# Editing an antibody against a rhodanese-related sulfurtransferase

Target, a rhodanese-related sulfurtransferase from Actinomycetospora (residues unprefixed): MYQEMSVHELAEGLERRDVVLLDVRDADHFAAGHIPGSLPVRLPDLPGRLRDPEDELWVRLFGARRPVLIRVGVVGDAERSIDAAAILGEVGVESYVVAGGTRAWSAAGRPLNRRW

Starting antibody Fv (heavy chain H:, light chain L:, each numbered sequentially): VH: DVQLQESGPSLVKPSQTLSLTCSVTGDSIFYGVWSWIRKFPGNRLEYMGYVKYRDRTNYNPSLKSRISITRDTSKNQYYLDLNSVTTEDTATYYCANLNRGYWGQGTLVTVSA VL: DIVLTQSPATLSVTPGNSVSLSCRASQSISSQLHWYQQKSHESPRLLIKYARKLQSGIPSRFRGRGRGTRFRLSINSVETEDFGMYFCQQTRNFQLTFGGGTKLEIK

This is the structural model for those sequences.
Amino acid sequence: MYQEMSVHELAEGLERRDVVLLDVRDADHFAAGHIPGSLPVRLPDLPGRLRDPEDELWVRLFGARRPVLIRVGVVGDAERSIDAAAILGEVGVESYVVAGGTRAWSAAGRPLNRRW
Amino acid sequence: DVQLQESGPSLVKPSQTLSLTCSVTGDSIFYGVWSWIRKFPGNRLEYMGYVKYRDRTNYNPSLKSRISITRDTSKNQYYLDLNSVTTEDTATYYCANLNRGYWGQGTLVTVSA
Amino acid sequence: DIVLTQSPATLSVTPGNSVSLSCRASQSISSQLHWYQQKSHESPRLLIKYARKLQSGIPSRFRGRGRGTRFRLSINSVETEDFGMYFCQQTRNFQLTFGGGTKLEIK
Repeated sequence: MYQEMSVHELAEGLERRDVVLLDVRDADHFAAGHIPGSLPVRLPDLPGRLRDPEDELWVRLFGARRPVLIRVGVVGDAERSIDAAAILGEVGVESYVVAGGTRAWSAAGRPLNRRW
Repeated sequence: DVQLQESGPSLVKPSQTLSLTCSVTGDSIFYGVWSWIRKFPGNRLEYMGYVKYRDRTNYNPSLKSRISITRDTSKNQYYLDLNSVTTEDTATYYCANLNRGYWGQGTLVTVSA
Repeated sequence: DIVLTQSPATLSVTPGNSVSLSCRASQSISSQLHWYQQKSHESPRLLIKYARKLQSGIPSRFRGRGRGTRFRLSINSVETEDFGMYFCQQTRNFQLTFGGGTKLEIK
């Protein structure tokens, strides 16, 4: 189960640091251009990372010091975003699929980062 | 494999509290969304609410003043308390993890004087 | 509240024939609709998630379609084990709701 989040809502949430943004695309797409502050998480790895207490993502989501207001945003293509949201839902994490993904972000005049 | 089993009284008097336990085996209830659903005579299903990590809950607004859902991860159990019951609360009660499609067998609770 | 209206309330069919069950939402729920089957004295069984995703172990004669406010569950060549209640459920928001159900019965 998931909700939708606009790129405007996402930008505000990232600025206020009350959103954790996951990018579930392949590493090549992430490196070619991603929303600033997004965490690259390969979709096949997500289930294992969500159940590993030593994983950085697990600590961010389930750790004792996590702020209550942190929302989990998901960016990917439409199918991958829904699949990621389903995986997150299975471990009890409510998520928001970012409407239009990186294309909507760029179309709104917002910058993308590249990892080199 | 994950299994859910409801337990509790089958008969409750009006104005009392209905208390049910869901025992879960095959996975830790730390992960996931753990729900209560009831089926009324006449086959209408009503979502009652859930509990999940950090003991966060969400309740059907029609029940919000009367319902409490809690969990005990050390026993791998979660609970329903429904206060001030009336005969209209007569139903089959299910515990469920809807995201994974797991349901208990259901337990009929009759509210009668 | 998102209200789900299922029709017809009862559908009588001879085994071997095909049927289609309707679920209508009071507002758009995108594709966030699930279908359940419940036979007498059994717990609900998840058939289809997200309008079209057939679940593991569910026969391919079941098919879901729809988006927005109008959804259908089709059963090609109904078998005797298919008789029972069918419910739709929306997951668009956290106030989850179920449809009133369609009873599929032998003609």

None of these binders was made or assayed, so every structure and outcome is a prediction.

## Variant 1

Problem. What follows from F to E at position H:30, G to A at H:32 and F to M at L:94?

Solution. The predicted effect is strongly negative. Originally H:F30 rests against W58 and F62, H:G32 makes a backbone hydrogen bond with V91, and L:F94 touches M1. The variant cannot be placed reliably. A charge beside two aromatic rings is plausibly costly, but no edit is isolated.

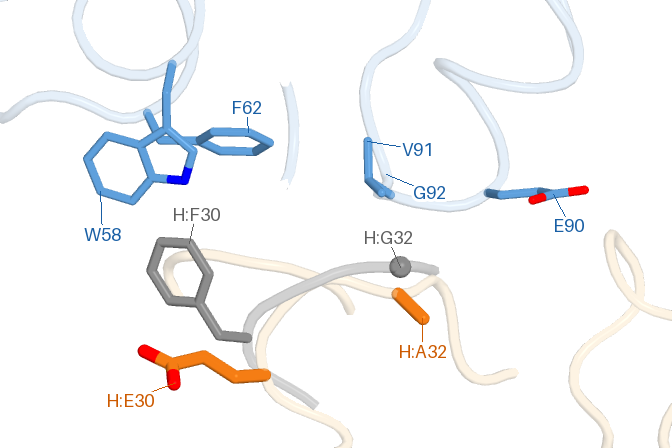
F to E at H:30 and G to A at H:32, old side chains gray and new orange, with target W58, F62 and V91 in blue. Here and below, any dashes link polar atoms that lie close in one sampled model; some don't hold up in repeat predictions, and the text doesn't count them.

## Variant 2

Problem. How do Y to V at position H:53 and K to H at L:53 fare?

Solution. The variant underperforms the start in silico. H:V53 keeps F62 but loses the tyrosine's reach to G92 and V93. Histidine, shorter than lysine and mostly neutral, gives up the salt bridge to D83. Either loss could matter.

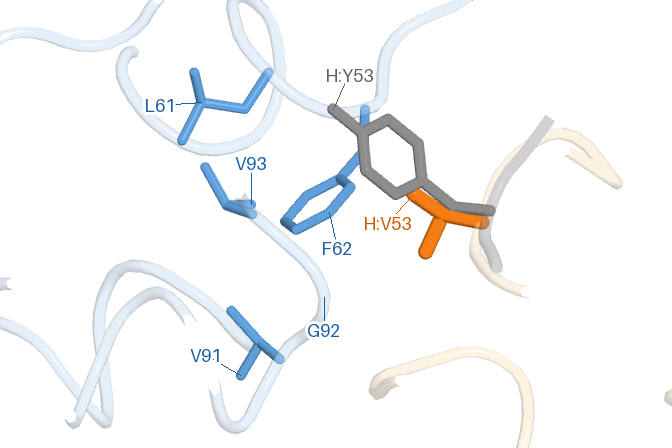
Y to V at H:53, with target F62, G92 and V93.

## Variant 3

Problem. What about Y to G at position H:31, T to Q at L:91 and F to N at L:94?

Solution. By the model, binding is far less likely. H:Y31 had lain against R51, F62 and V91 and hydrogen-bonded to W58, work that glycine has no side chain to do. Both light-chain positions were near M1. Without a dependable new structure, the cause stays uncertain.

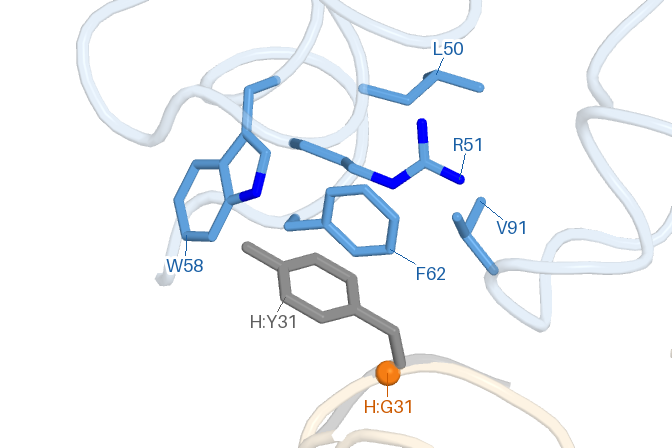
Y to G at H:31, with target R51, W58, F62 and V91.

## Variant 4

Problem. What does D to N at position H:27 do alone?

Solution. It is expected to reduce affinity. Asparagine has a similar shape but no charge, and the salt bridge to R51 disappears. New contacts with E94 and M1 elsewhere apparently do not compensate.

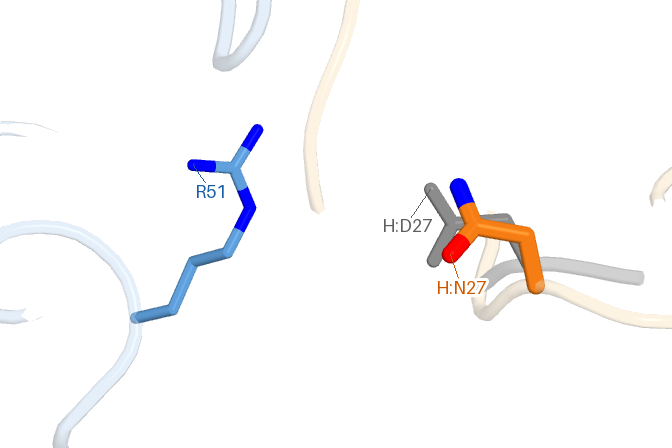
D to N at H:27, with target R51.

## Variant 5

Problem. What comes of G to Y at position H:32, R to Y at H:54 and R to K at L:92?

Solution. The predicted effect is negative, so the start remains the best design so far. H:Y32 reaches R51, E90 and V91 but lacks glycine's backbone bond. H:Y54 trades G63 and R66 for F62, and L:K92 makes no lasting contact. H:F30 and H:Y31 both lose F62, and H:Y31 its bond to W58, suggesting that the added rings displace them.

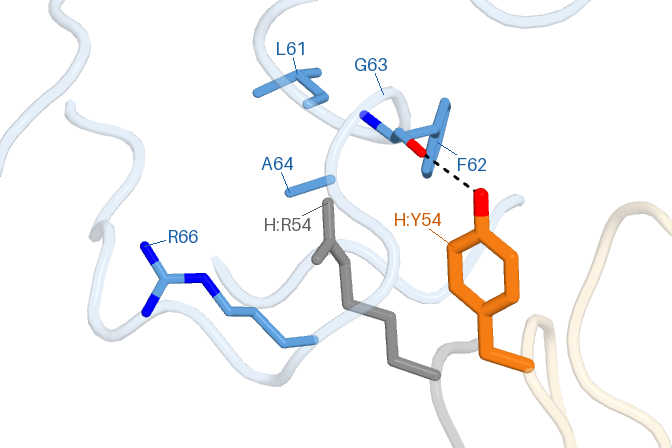
R to Y at H:54, with target F62, G63 and R66.

## Variant 6

Problem. What does R to N at position H:54 do alone?

Solution. It is expected to enhance affinity and is carried forward. Arginine bonded to the backbone of G63 and R66, whereas asparagine only grazes F62 and A64. Elsewhere, E94 gains a hydrogen bond from H:Y50 and a salt bridge from H:K52, and L:T91 settles against M1. The smaller residue may let its neighbours seat better.

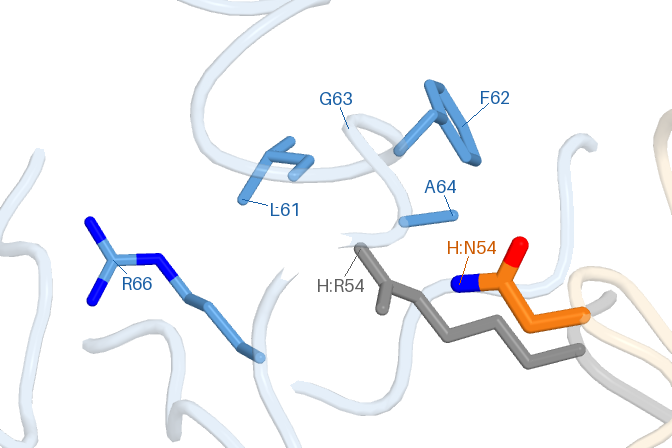
R to N at H:54, with target F62, G63, A64 and R66.

## Variant 7

Problem. How do F to L at position H:30, Y to R at L:50 and F to D at L:94 fare?

Solution. This design badly underperforms variant 6 in silico and has no trustworthy placement. Three rings go at once: H:F30 from W58 and F62, L:Y50 from Y2, and L:F94 from the target's first three residues, E94 and Y96. The new aspartate might also repel E94.

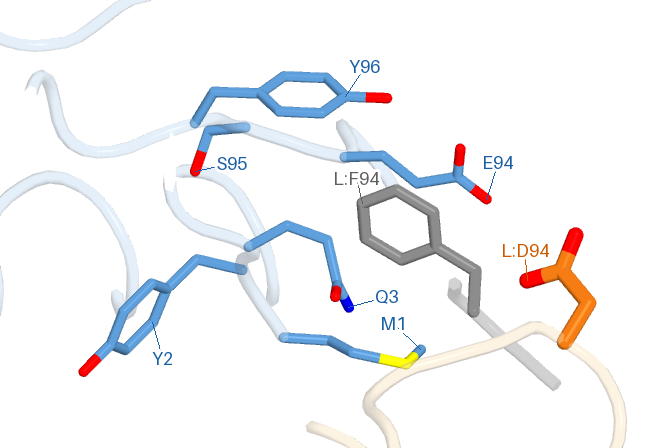
F to D at L:94, overlaid on the earlier design's pose, with target M1, Y2, Q3, E94 and Y96.

## Variant 8

Problem. What follows from Y to L at position H:50 and R to K at L:92?

Solution. The model rates this less likely to bind than variant 6. Leucine has no hydroxyl to bond with E94, and hydrogen bonds to the G92 and M1 backbones lapse elsewhere. Either residue at L:92 merely brushes Q3, making the heavy-chain edit the likelier cause.

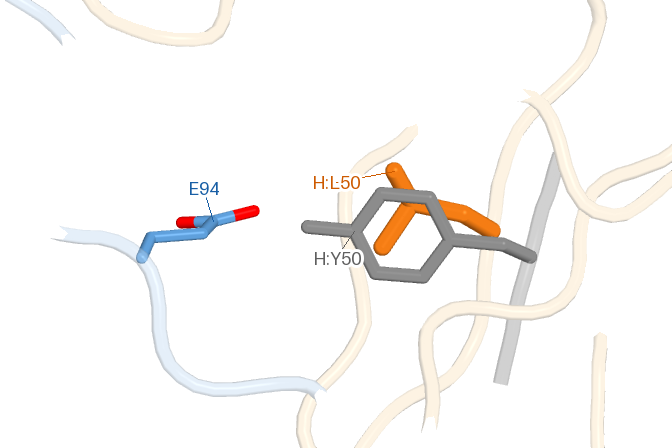
Y to L at H:50, with target E94.

## Variant 9

Problem. What about R to F at position H:56 and T to Q at L:91?

Solution. The predicted effect is about neutral, and variant 6 stays. H:F56 lies against P67, V68 and L69, where arginine made only glancing contact. L:Q91 keeps M1 but loses a backbone bond to Q3, and L:F94 leaves M1 and Y2. Gains and losses may cancel.

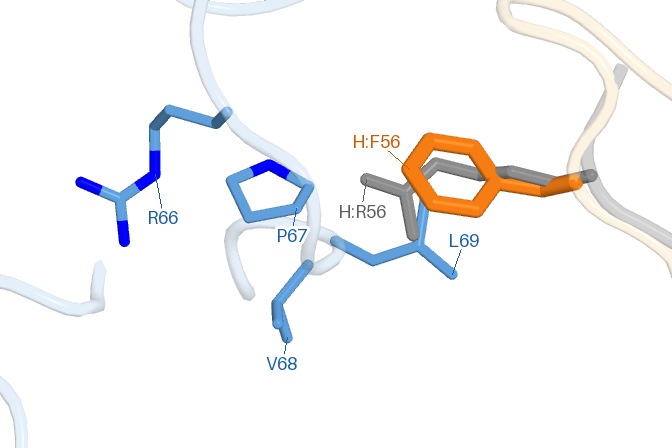
R to F at H:56, with target P67, V68 and L69.

## Variant 10

Problem. What comes of S to L at position L:31, Q to N at L:32 and F to N at L:94?

Solution. The design outperforms variant 6 in silico, and all three edits are kept. L:L31 adds hydrophobic contact with Y2 and I82 that serine lacked. L:N32 retains the bond to Y2's backbone and also nestles against that residue. L:N94 exchanges the ring's broad contact for a hydrogen bond to E94, still touching M1. The credit cannot be divided.

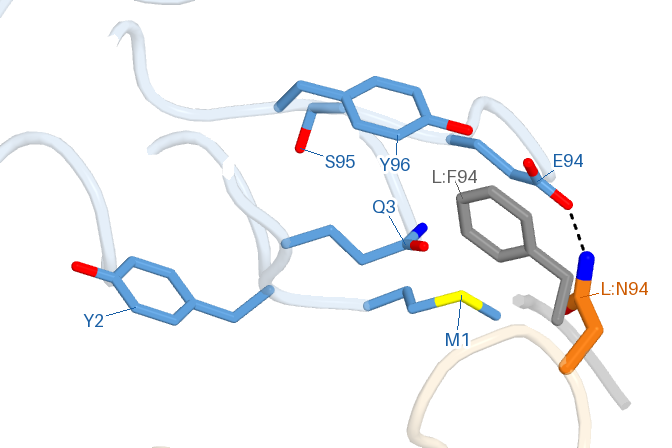
F to N at L:94, with target M1, E94 and Y96.

## Variant 11

Problem. How do D to G at position H:27 and R to K at H:56 fare?

Solution. They are expected to reduce affinity sharply relative to variant 10. Glycine forfeits the R51 salt bridge, echoing variant 4. In the best design so far, H:R56 bonds to P67's backbone and touches L69, while lysine only skims P67. H:N54 loses its contacts with R65 and L69 too.

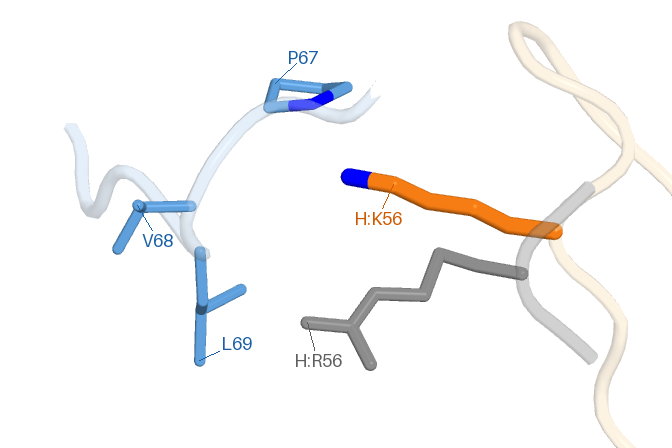
R to K at H:56, with target P67, V68 and L69.

## Variant 12

Problem. What follows from L to R at position L:54 and Q to T at L:95?

Solution. By the model, binding is about as likely as before, so variant 10 stays. Neither position engages the target steadily before or after, which probably explains the indifference.

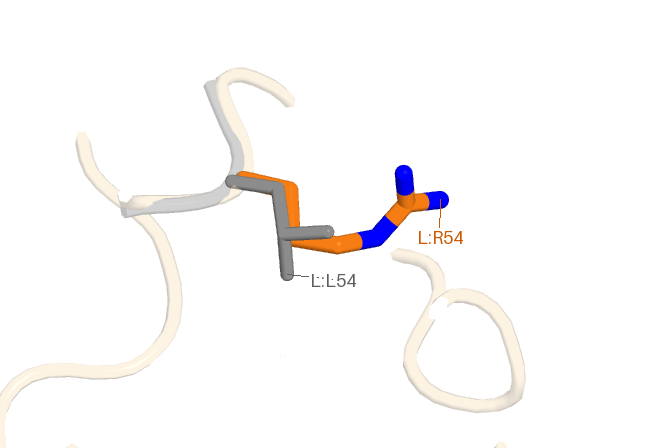
L to R at L:54, with no target residue near enough to draw.

## Variant 13

Problem. What about V to F at position H:33 and R to K at L:92?

Solution. The predicted effect is positive, making this the best design so far. Valine touched only G92, while the larger ring spans M1, G89, G92, V93 and E94. That broader fit seems to outweigh losses such as the H:K52 salt bridge to E94. L:92 stays off the target, so H:F33 is the probable contributor, though it is not tried alone.

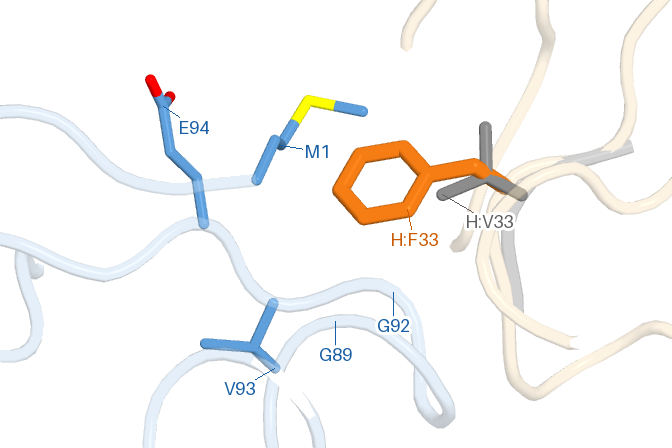
V to F at H:33, with target M1, G89, G92, V93 and E94.

## Variant 14

Problem. What comes of Y to N at position H:31, Y to F at L:50 and N to D at L:94?

Solution. In silico, the design underperforms variant 13 by a wide margin. H:N31 keeps F62 and V91 but loses R51 and W58, and the H:D27 salt bridge goes too. L:F50 preserves the ring's contacts but drops the hydrogen bond to M1. L:D94 replaces a hydrogen bond to E94 with likely charge repulsion. Each could contribute.

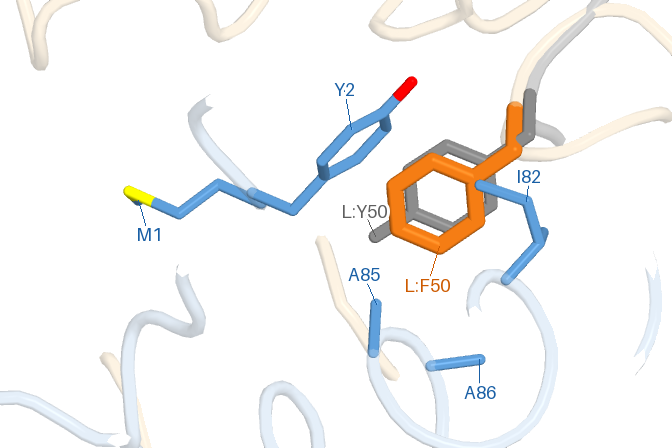
Y to F at L:50, with target M1, Y2, I82, A85 and A86.

## Variant 15

Problem. How do R to N at position H:56 and Y to R at L:50 fare?

Solution. They are expected to reduce affinity relative to variant 13. H:N56 turns a faint touch into contact with V68. L:R50 bonds to Y2 and keeps I82 but loses M1 and A86, while L:L31 and L:N32 lose their hydrogen bonds to Y2. A flexible, charged side chain probably suits this largely nonpolar patch less than a ring does.

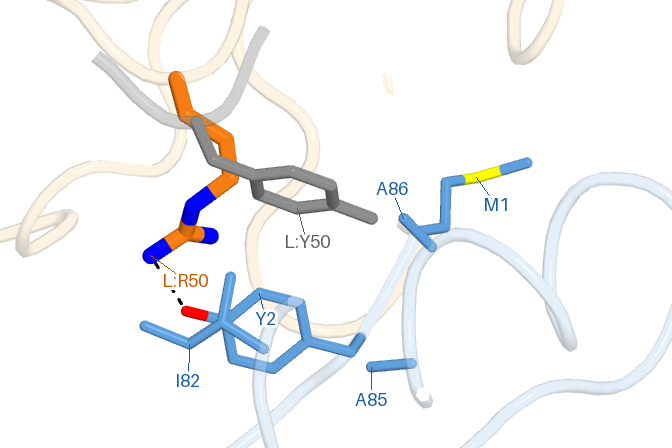
Y to R at L:50, with target M1, Y2, I82 and A86.

## What the predictions favor

Variant 13 is the overall best and, by the model, far more likely to bind than the start, with a confidently predicted interface. It combines the edits of variants 6, 10 and 13.

Final sequence: VH: DVQLQESGPSLVKPSQTLSLTCSVTGDSIFYGFWSWIRKFPGNRLEYMGYVKYNDRTNYNPSLKSRISITRDTSKNQYYLDLNSVTTEDTATYYCANLNRGYWGQGTLVTVSA VL: DIVLTQSPATLSVTPGNSVSLSCRASQSISLNLHWYQQKSHESPRLLIKYARKLQSGIPSRFRGRGRGTRFRLSINSVETEDFGMYFCQQTKNNQLTFGGGTKLEIK

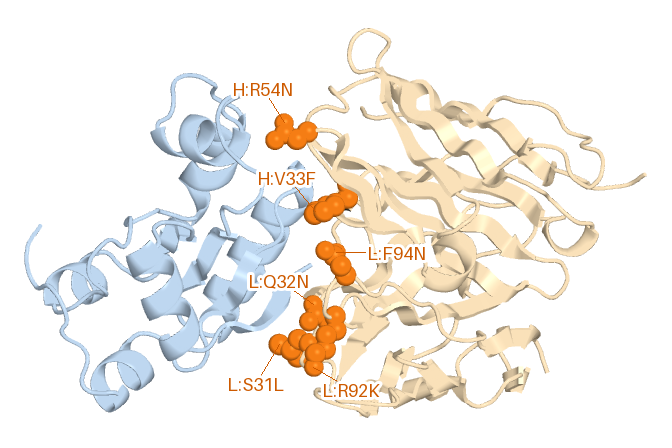
The final complex, target pale blue and binder pale orange, with side chains that differ from the start as orange spheres.

The predictions favor aromatic rings at H:30, H:31 and H:53 around the target's F62, with H:F33 spread over G89 and G92 to E94. A second patch, formed by M1, Y2, I82 and A86, suits hydrophobic L:L31 and aromatic L:Y50, with L:N32 bonding to Y2's backbone.

Around these patches, they favor an acid at H:27 for R51, lysine at L:53 for D83, and a neutral hydrogen-bond donor at L:94 for E94. They also favor glycine at H:32, tyrosine at H:50 and asparagine over arginine at H:54. Only the H:27 and H:54 preferences rest on single edits; the others are inferred from combinations.

The modelled results argue against removing the interface rings, neutralizing H:27, crowding H:32 or placing a negative charge beside E94.